Designing a minibinder for cytochrome c

The target is cytochrome c from Alteromonadales.

Target sequence: MKRTVTSLALASLVVSTVAFAQPAANQKHAEWATKVRKANFTLLGHNMGPLGGMLKGKVPFNAEVVQEKATNINHLANMIADTSKVDTSKFNVETEALNGIWTEQDDYAEKIKALVMASERVSKIALTGSEAEVKKAMGQIGKACGSCHDSYKKD

Starting binder sequence: DDDDDDDDGGMTAGERFFNRMMDRPEREIRRRAREAGDDLDDDELDRAVAAALRQGDMSPFVEFFIM

In silico complex, binder last:
């Protein structure tokens, strides 16, 4: 007699997980929101550089730097939902983002989640994993970035 | 099972991304050097990339990410 209570929770989760990007109110709002989103991705790139340098042999592998940068990437990835919550598609803004970030929001969120999970994994194993294991996990960060870029970034 | 074929001749998707990511700063650093009258060889380029990373000058790297 207590089995009927659990089926309603799934319907509520589906409704509550739809994050509605809100339309920008005007051109100035759209420009500010675009600047904020671009700043988030600028900081992601800033932290990705040293990881790429280690993977390509340009600088020595350093587990503490890997942990630091993966931790930063994880925080910045978790911020993307907030910094992408203003839909600027009705305004003329300077962006390399494709309109799919607004029309395909569930897929965009899944690709962001892949980055959150990949960066969390690297942060967790950076100090205790072998260099080979850590580098393999760092590759998953690259895979997540590439997947989102392939779908949502202009060439 | 499919997770363990990472030593094949093909690159993983993650390796492809990092290759694309790192190719752009190298070309940009060469371009900036050429504008200043310097034509960097490969060793000079590698040192310039390493120096940018040590100094935290990510300006050649970040444009690839900005959306």
């Amino acid at each position: 007699m207590k089995r009927t209570v659990t089926s309603l929770a799934l319907a509520s989760l589906v409704v509550s997980t739809v994050a509605f990007a809100q339309p920008a109110a005007n051109q100035k709002h759209a420009e500010w929101a675009t600047k904020v989103r671009k700043a988030n991705f600028t900081l992601l790139g800033h932290n990705m550089g040293p990881l790429g340098g280690m993977l390509k042999g340009k600088v020595p592998f350093n587990a503490e730097v890997v942990q630091e940068k993966a931790t930063n990437i994880n925080h910045l990835a978790n911020m993307i939902a907030d910094t992408s919550k203003v839909d600027t598609s009705k305004f003329n803004v300077e962006t390399e983002a494709l309109n799919g970030i607004w029309t395909e929001q569930d897929d965009y969120a899944e690709k962001i989640k892949a980055l959150v999970m990949a960066s969390e994994r690297v942060s967790k194993i950076a100090l205790t994993g072998s260099e080979a294991e850590v580098k393999k996990a760092m590759g998953q960060i690259g895979k997540a970035c590439g997947s989102c870029h392939d779908s949502y970034k202009k060439d | 099972d499919d997770d363990d074929d990472d030593d094949d001749g093909g690159m993983t998707a993650g390796e492809r991304f990092f290759n694309r990511m790192m190719d752009r700063p190298e070309r940009e650093i060469r371009r900036r050097a050429r504008e200043a009258g310097d034509d960097l060889d490969d060793d000079e380029l590698d040192r310039a990339v390493a120096a940018a990373l040590r100094q935290g000058d990510m300006s050649p790297f970040v444009e690839f990410f900005i959306m």

None of these binders has been made or tested, so every structure and binding effect is a computed prediction.

Round 1. What is the net effect on binding when the starting design acquires F65Y and M67Q? Prediction: A large net loss. Binder Phe65, in helix 3, originally rests on target Gly45 and Met48, while the terminal Met67 touches target Phe41, Ala97 and Lys153. Both replacements are more polar, which may suit these surfaces poorly, but the variant cannot be placed reliably on the target.

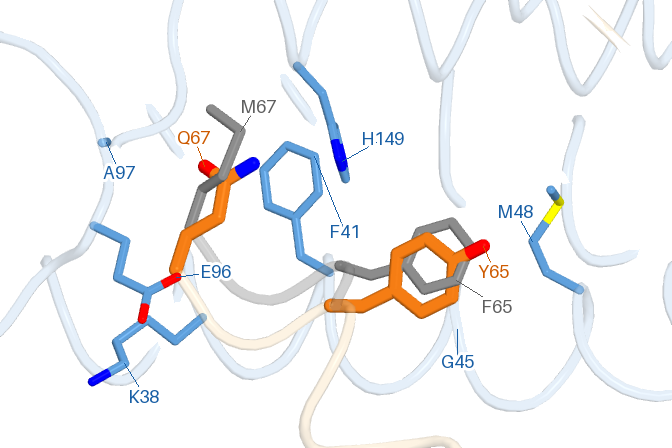
F65Y and M67Q near target Phe41, Gly45 and Met48, with old side chains gray, new ones orange and target residues blue. Only one of the repeated predictions is pictured each time, with dashes for its possible hydrogen bonds; some don't hold up in repeat predictions, and the text doesn't count them.

Round 2. What happens to binding if we go with M21N and V62Y? Prediction: It gets much weaker. In the running best, binder Met21 in helix 1 meets target Met48, and Val62 in helix 3 sits against target Thr42, Gly45 and His46. Asparagine offers less nonpolar surface and tyrosine may be too bulky, though no dependable binding arrangement emerges to check either idea.

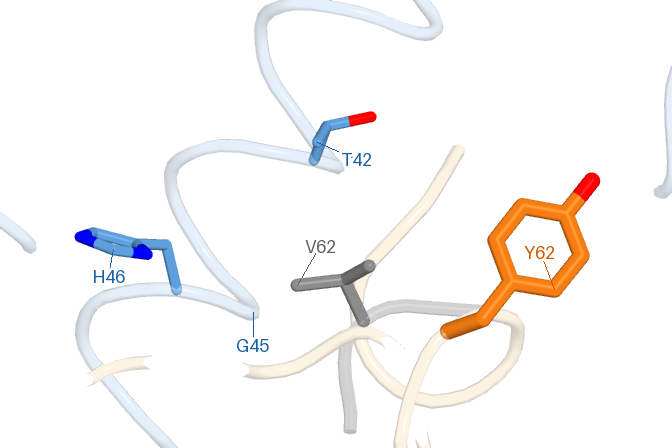
V62Y, overlaid on the earlier design's pose, beside target Thr42, Gly45 and His46.

Round 3. Is binding worse or better with D3E, A50Y and L53Q? Prediction: Worse. In binder helix 2, Leu53 gives up nonpolar contact with target Gly49 and Val59, and glutamine hydrogen-bonds to the Gly49 backbone instead. Binder Tyr50 reaches target Val59, while Glu3 has no lasting partner. The new contacts apparently fail to repay the losses, which include binder Asn19's hydrogen bond to target Lys56.

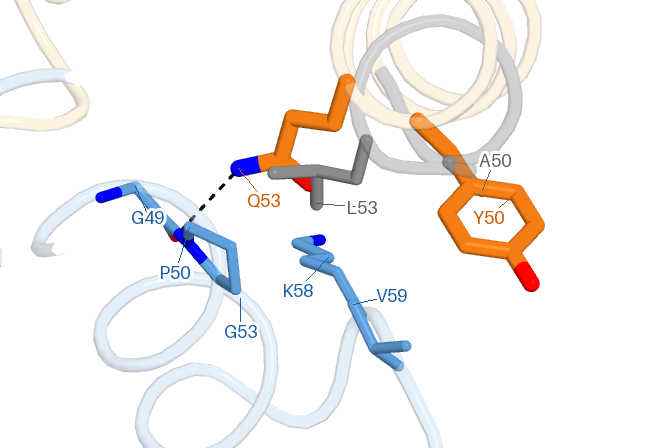
L53Q and A50Y near target Gly49, Pro50 and Val59.

Round 4. Does combining E26A, F64L and F65E raise, lower or preserve binding? Prediction: It lowers it. Binder Ala26 cannot keep glutamate's salt bridge to target Lys58. Binder residue 64 shifts from target His149 and Lys153 to Gly45, and Glu65 leaves the Gly45–Met48 patch, a poor home for a charge. Binder Val62 also loses its contacts, suggesting that helix 3 is unseated.

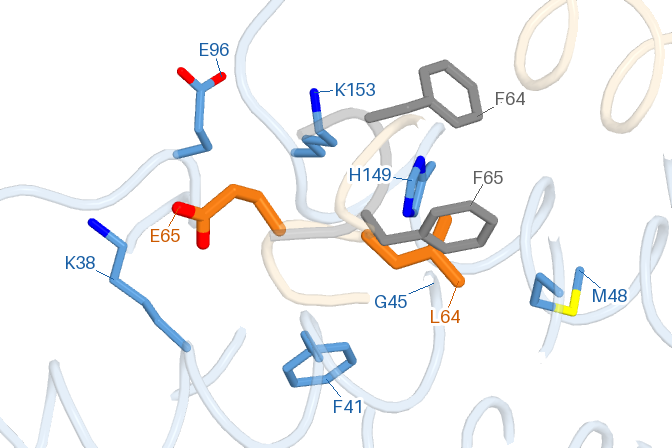
F65E and F64L near target Gly45, Met48, His149 and Lys153.

Round 5. Does the G14A, N19D, M67Q variant gain or lose affinity compared with the running best? Prediction: It loses affinity. Binder Ala14 adds contact with target Gly139, and Asp19 turns a hydrogen bond with target Lys56 into a salt bridge. However, binder Gln67 loses methionine's contact with target Ala97 and its backbone bond to Arg37. That weakened terminal anchor may outweigh the gains.

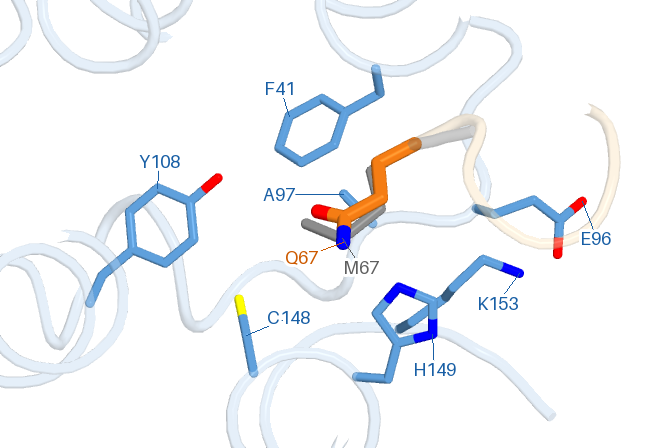
M67Q near target Phe41, Ala97 and Lys153.

Round 6. What is the net effect of F17Y, N19Y and M67D on binding? Prediction: A large net loss. Binder Phe17 normally covers target Gly142, Cys145, Gly146 and His149, where a hydroxyl might not fit. Tyrosine also displaces the binder's hydrogen-bonding Asn19, and Asp67 brings charge to a site beside target Phe41. With no trustworthy model of the complex, the cause stays uncertain.

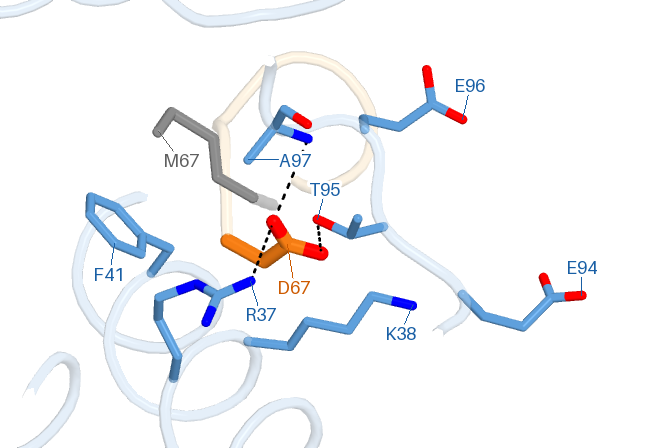
M67D near target Arg37, Phe41, Glu96 and Ala97.

Round 7. What happens to binding with A13M, L53A and F64L? Prediction: It weakens. Binder Met13 touches target Lys143, just as alanine does. Binder Ala53 only grazes target Gly49 and Val59, probably for lack of reach, and Leu64 loses hold of target His149 and Lys153. Salt bridges to target Asp150 and Lys58 also disappear.

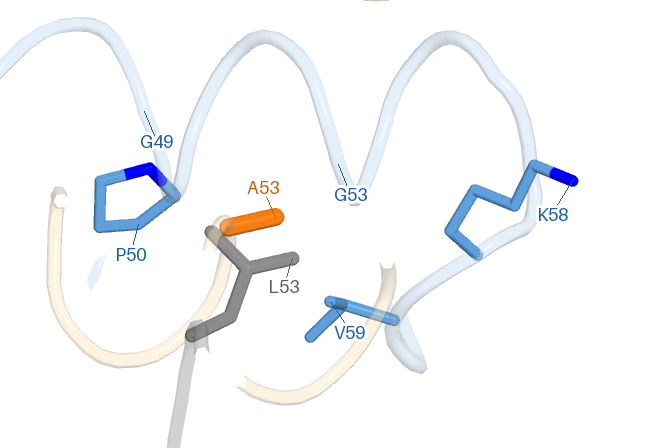
L53A near target Gly49 and Val59.

Round 8. Is binding worse or better with F64W and F65I? Prediction: Worse. Binder Trp64 leaves target His149 and merely brushes Lys153, while Ile65 keeps target Gly45 but misses Met48. Both replacements are hydrophobic, so shape seems to matter as well as greasiness in this part of helix 3.

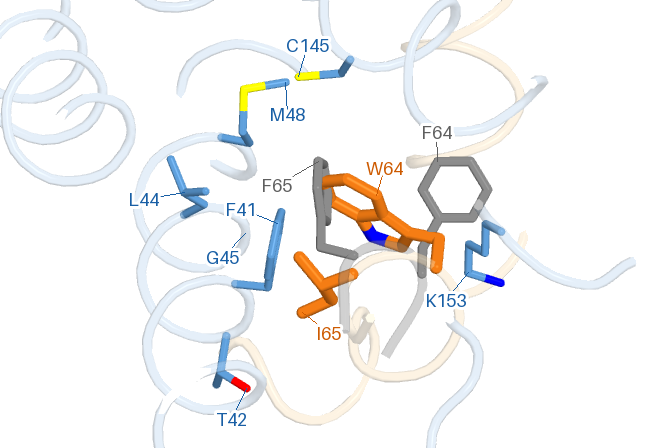
F65I and F64W near target Gly45, Met48 and Lys153.

Round 9. Does pairing M58V with F65A raise, lower or preserve binding? Prediction: It lowers it. Binder Met58 spans target His46, Gly49 and Pro50, but valine retains only His46. Binder Ala65 no longer sits firmly on target Gly45 or Met48. Glycines leave the target helix exposed, and smaller side chains probably cover it less well.

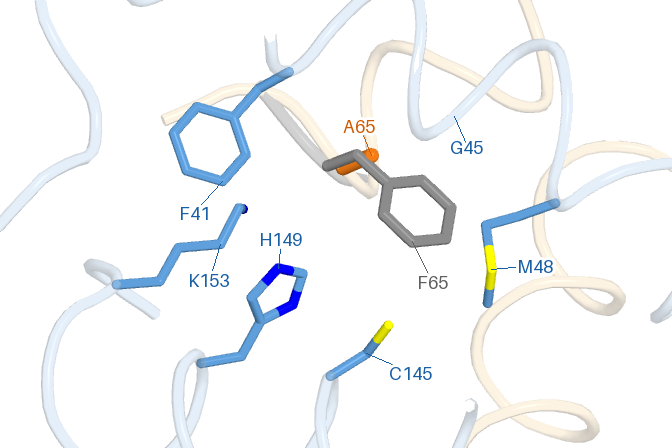
F65A near target Phe41, Gly45 and Met48.

Round 10. Does the M21H, V62T, M67T variant gain or lose affinity? Prediction: It loses affinity. Binder His21 trades target Met48 for a hydrogen bond with His149, and Thr62 loses valine's contacts despite its similar shape. Binder Thr67 keeps the backbone bonds to target Arg37 and Thr95 but lets go of Phe41. Reduced nonpolar contact is a plausible shared cause.

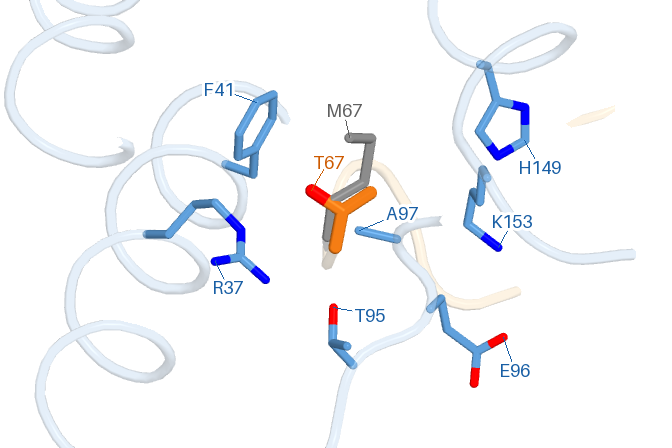
M67T near target Arg37, Phe41 and Thr95.

Round 11. What is the net effect of P25A and M67I on binding? Prediction: A large net gain, and this variant becomes the running best. Binder Ile67 keeps the backbone bonds to target Arg37 and Thr95, still touches Phe41, Ala97 and Lys153, and adds Glu96, although binder Phe64 loses its backbone bond to target Lys153. Isoleucine may fit this site more snugly. Binder residue 25 makes no stable contact either way, but replacing proline could steady helix 1, so both mutations may contribute.

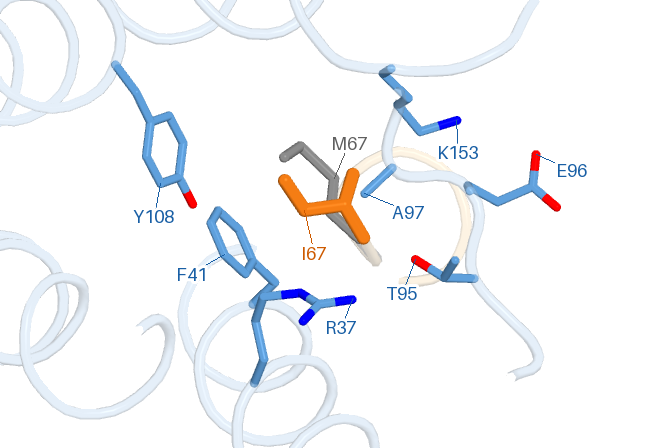
M67I near target Phe41, Glu96, Ala97 and Lys153.

Round 12. What happens to binding if D3T, F61V and I66F are added to the new running best? Prediction: It gets much weaker. Binder Val61 loses phenylalanine's contact with target Gly49, and Phe66 keeps target Lys38 but swaps Thr42 for Glu96. Binder Thr3 has no regular partner. Binder Val62 also slips off target Gly45 and His46, suggesting a poorer fit along helix 3.

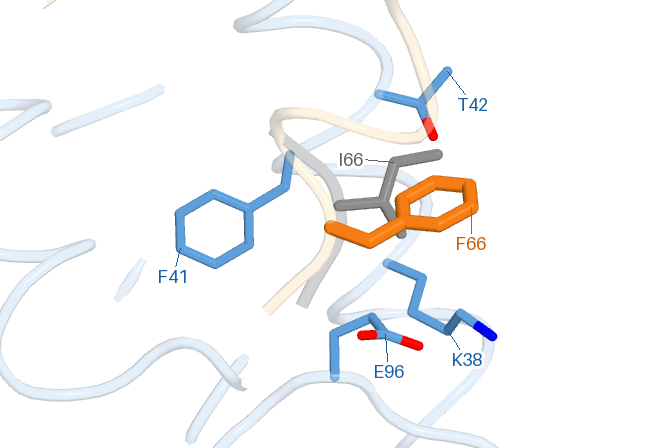
I66F near target Lys38, Thr42 and Glu96.

Round 13. Is binding worse or better with M21P and E26L? Prediction: Much worse. Binder Pro21 loses target Met48, and Leu26 touches target Lys58 without pairing with its charge. Proline may distort helix 1, since binder Ala13, Asn19 and Arg20 also lose their target partners.

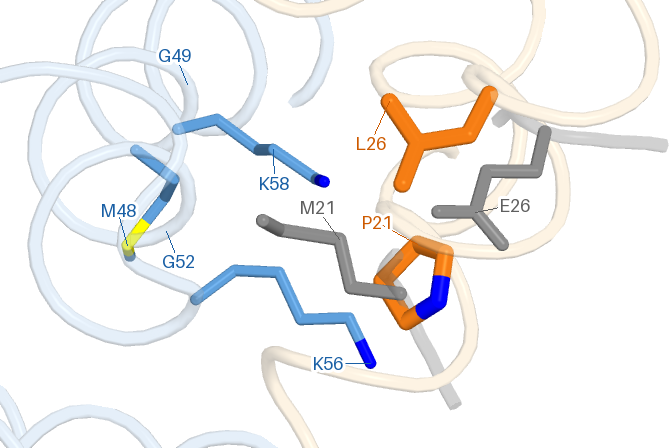
E26L and M21P near target Met48, Lys56 and Lys58.

Round 14. Does combining F18L and F64N raise, lower or preserve binding? Prediction: It lowers it. Binder Phe18, in helix 1, lies among target Met48, Leu51, Gly52, Leu55 and Gly142. The smaller replacement misses both target leucines, probably leaving this hydrophobic hollow underfilled. Binder Asn64 meanwhile keeps only a glancing contact with target His149.

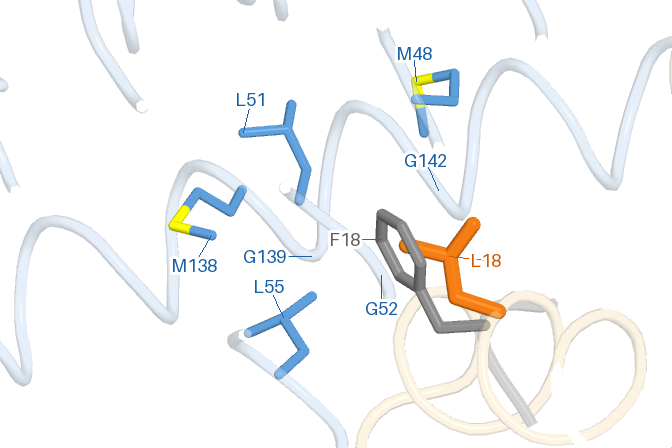
F18L near target Met48, Leu51, Gly52 and Leu55.

Round 15. Does the F18M, F64L variant gain or lose affinity? Prediction: It loses affinity. Binder Met18 reaches target Met48, Leu55 and Gly142 but misses Leu51 and Gly52. Binder Leu64 holds target His149 and adds a backbone hydrogen bond to it. The flexible methionine seems an incomplete substitute for a broad ring, though its effect is not isolated.

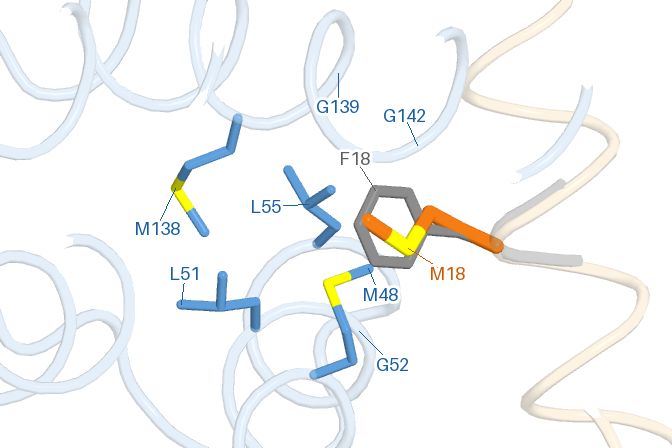
F18M near target Met48, Leu51, Leu55 and Gly142.

Round 16. What is the net effect of D2E, F18T and L53E on binding? Prediction: A large net loss. Binder Thr18 touches target Gly52, Leu55 and Lys56 but abandons Met48, Leu51 and Gly142. Binder Glu53 sets a charge against nonpolar target Pro50 and Val59, while residue 2 stays unengaged. Giving up two hydrophobic side chains probably accounts for the drop.

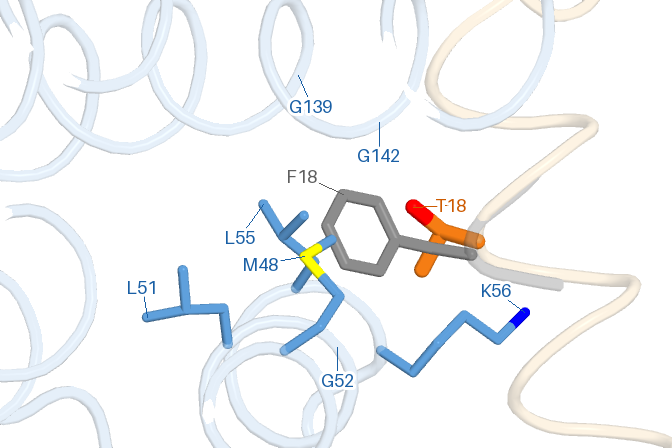
F18T near target Met48, Gly52, Leu55 and Lys56.

Round 17. What happens to binding with T12D, M58L and V62A? Prediction: It is roughly unchanged, and the running best stands. Binder Leu58 keeps target His46 and Pro50 but drops Gly49, Ala62 keeps only target Gly45, and residue 12 remains without a partner. Binder Phe65 gains target Cys145. These helix 3 positions appear to tolerate modest nonpolar substitutions.

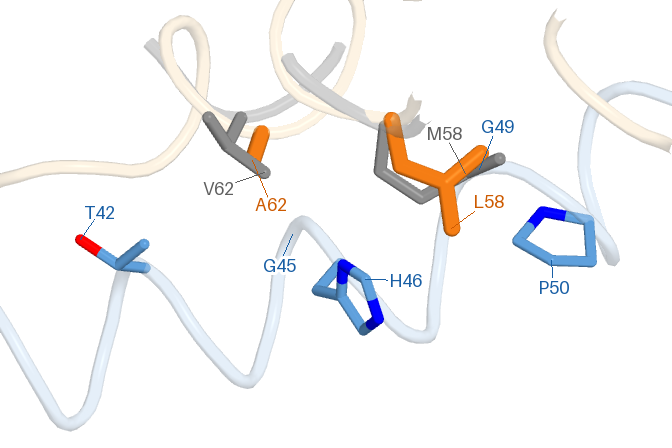
M58L and V62A near target Gly45, His46 and Pro50.

Round 18. Is binding worse or better with A13P, N19D and A52L? Prediction: Better, and all three are kept. Binder Asp19 replaces a hydrogen bond to target Lys56 with a salt bridge, Pro13 preserves contact with target Lys143, and residue 52 still has no stable target contact. The charge pairing may help, but N19D also appears in the weaker round 5 variant, so it cannot take sole credit.

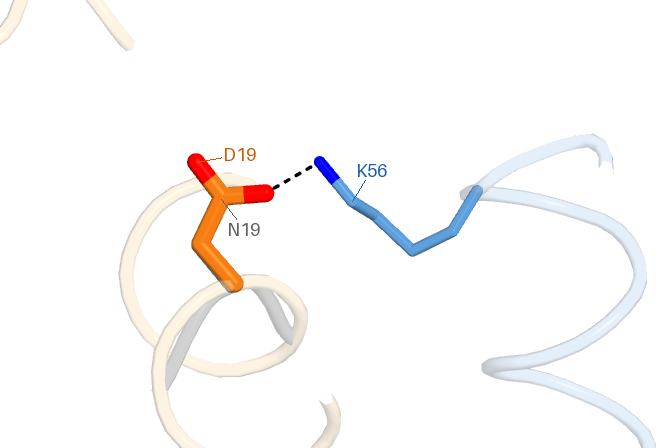
N19D beside target Lys56.

The best design overall carries A13P, N19D, P25A, A52L and M67I. It is predicted to bind far better than the starting design, with a confidently modelled interface.

Final binder sequence: DDDDDDDDGGMTPGERFFDRMMDRAEREIRRRAREAGDDLDDDELDRAVAALLRQGDMSPFVEFFII

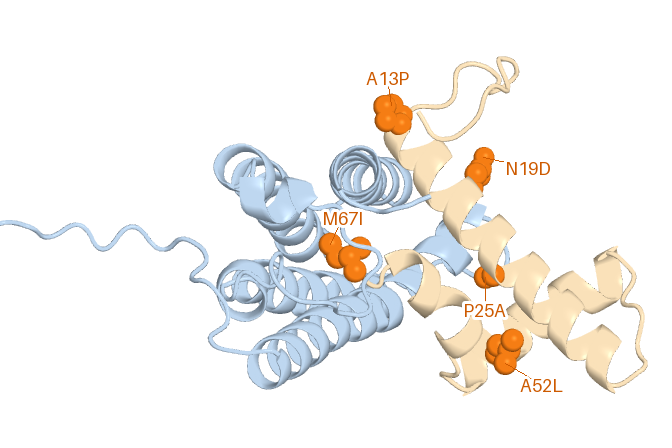
The final complex, with the target pale blue, the binder pale orange and side chains that differ from the start as orange spheres.

For this target, the predictions favor broad nonpolar coverage of its glycine-rich helices. Binder Phe17 covers target Gly142, Cys145, Gly146 and His149, Phe18 fills the hollow by target Met48, Leu51 and Leu55, and Phe61, Phe64 and Phe65 lie against target Gly49, His149 and Met48 respectively. Binder Met21, Leu53 and Ile66 extend this coverage, while positions 58 and 62 accept leucine and alanine. At binder position 67, isoleucine is favored beside target Phe41, with its backbone bonded to target Arg37 and Thr95.

Around this core, the predictions favor complementary charges: binder Asp19 for target Lys56, Glu26 and Asp46 for target Lys58, and Arg20 for target Asp150. They disfavor replacing the interface phenylalanines, putting polar or charged side chains at binder positions 21, 53, 62, 65 or 67, and placing proline at position 21. Because every round combines mutations, these preferences for individual positions remain inferences.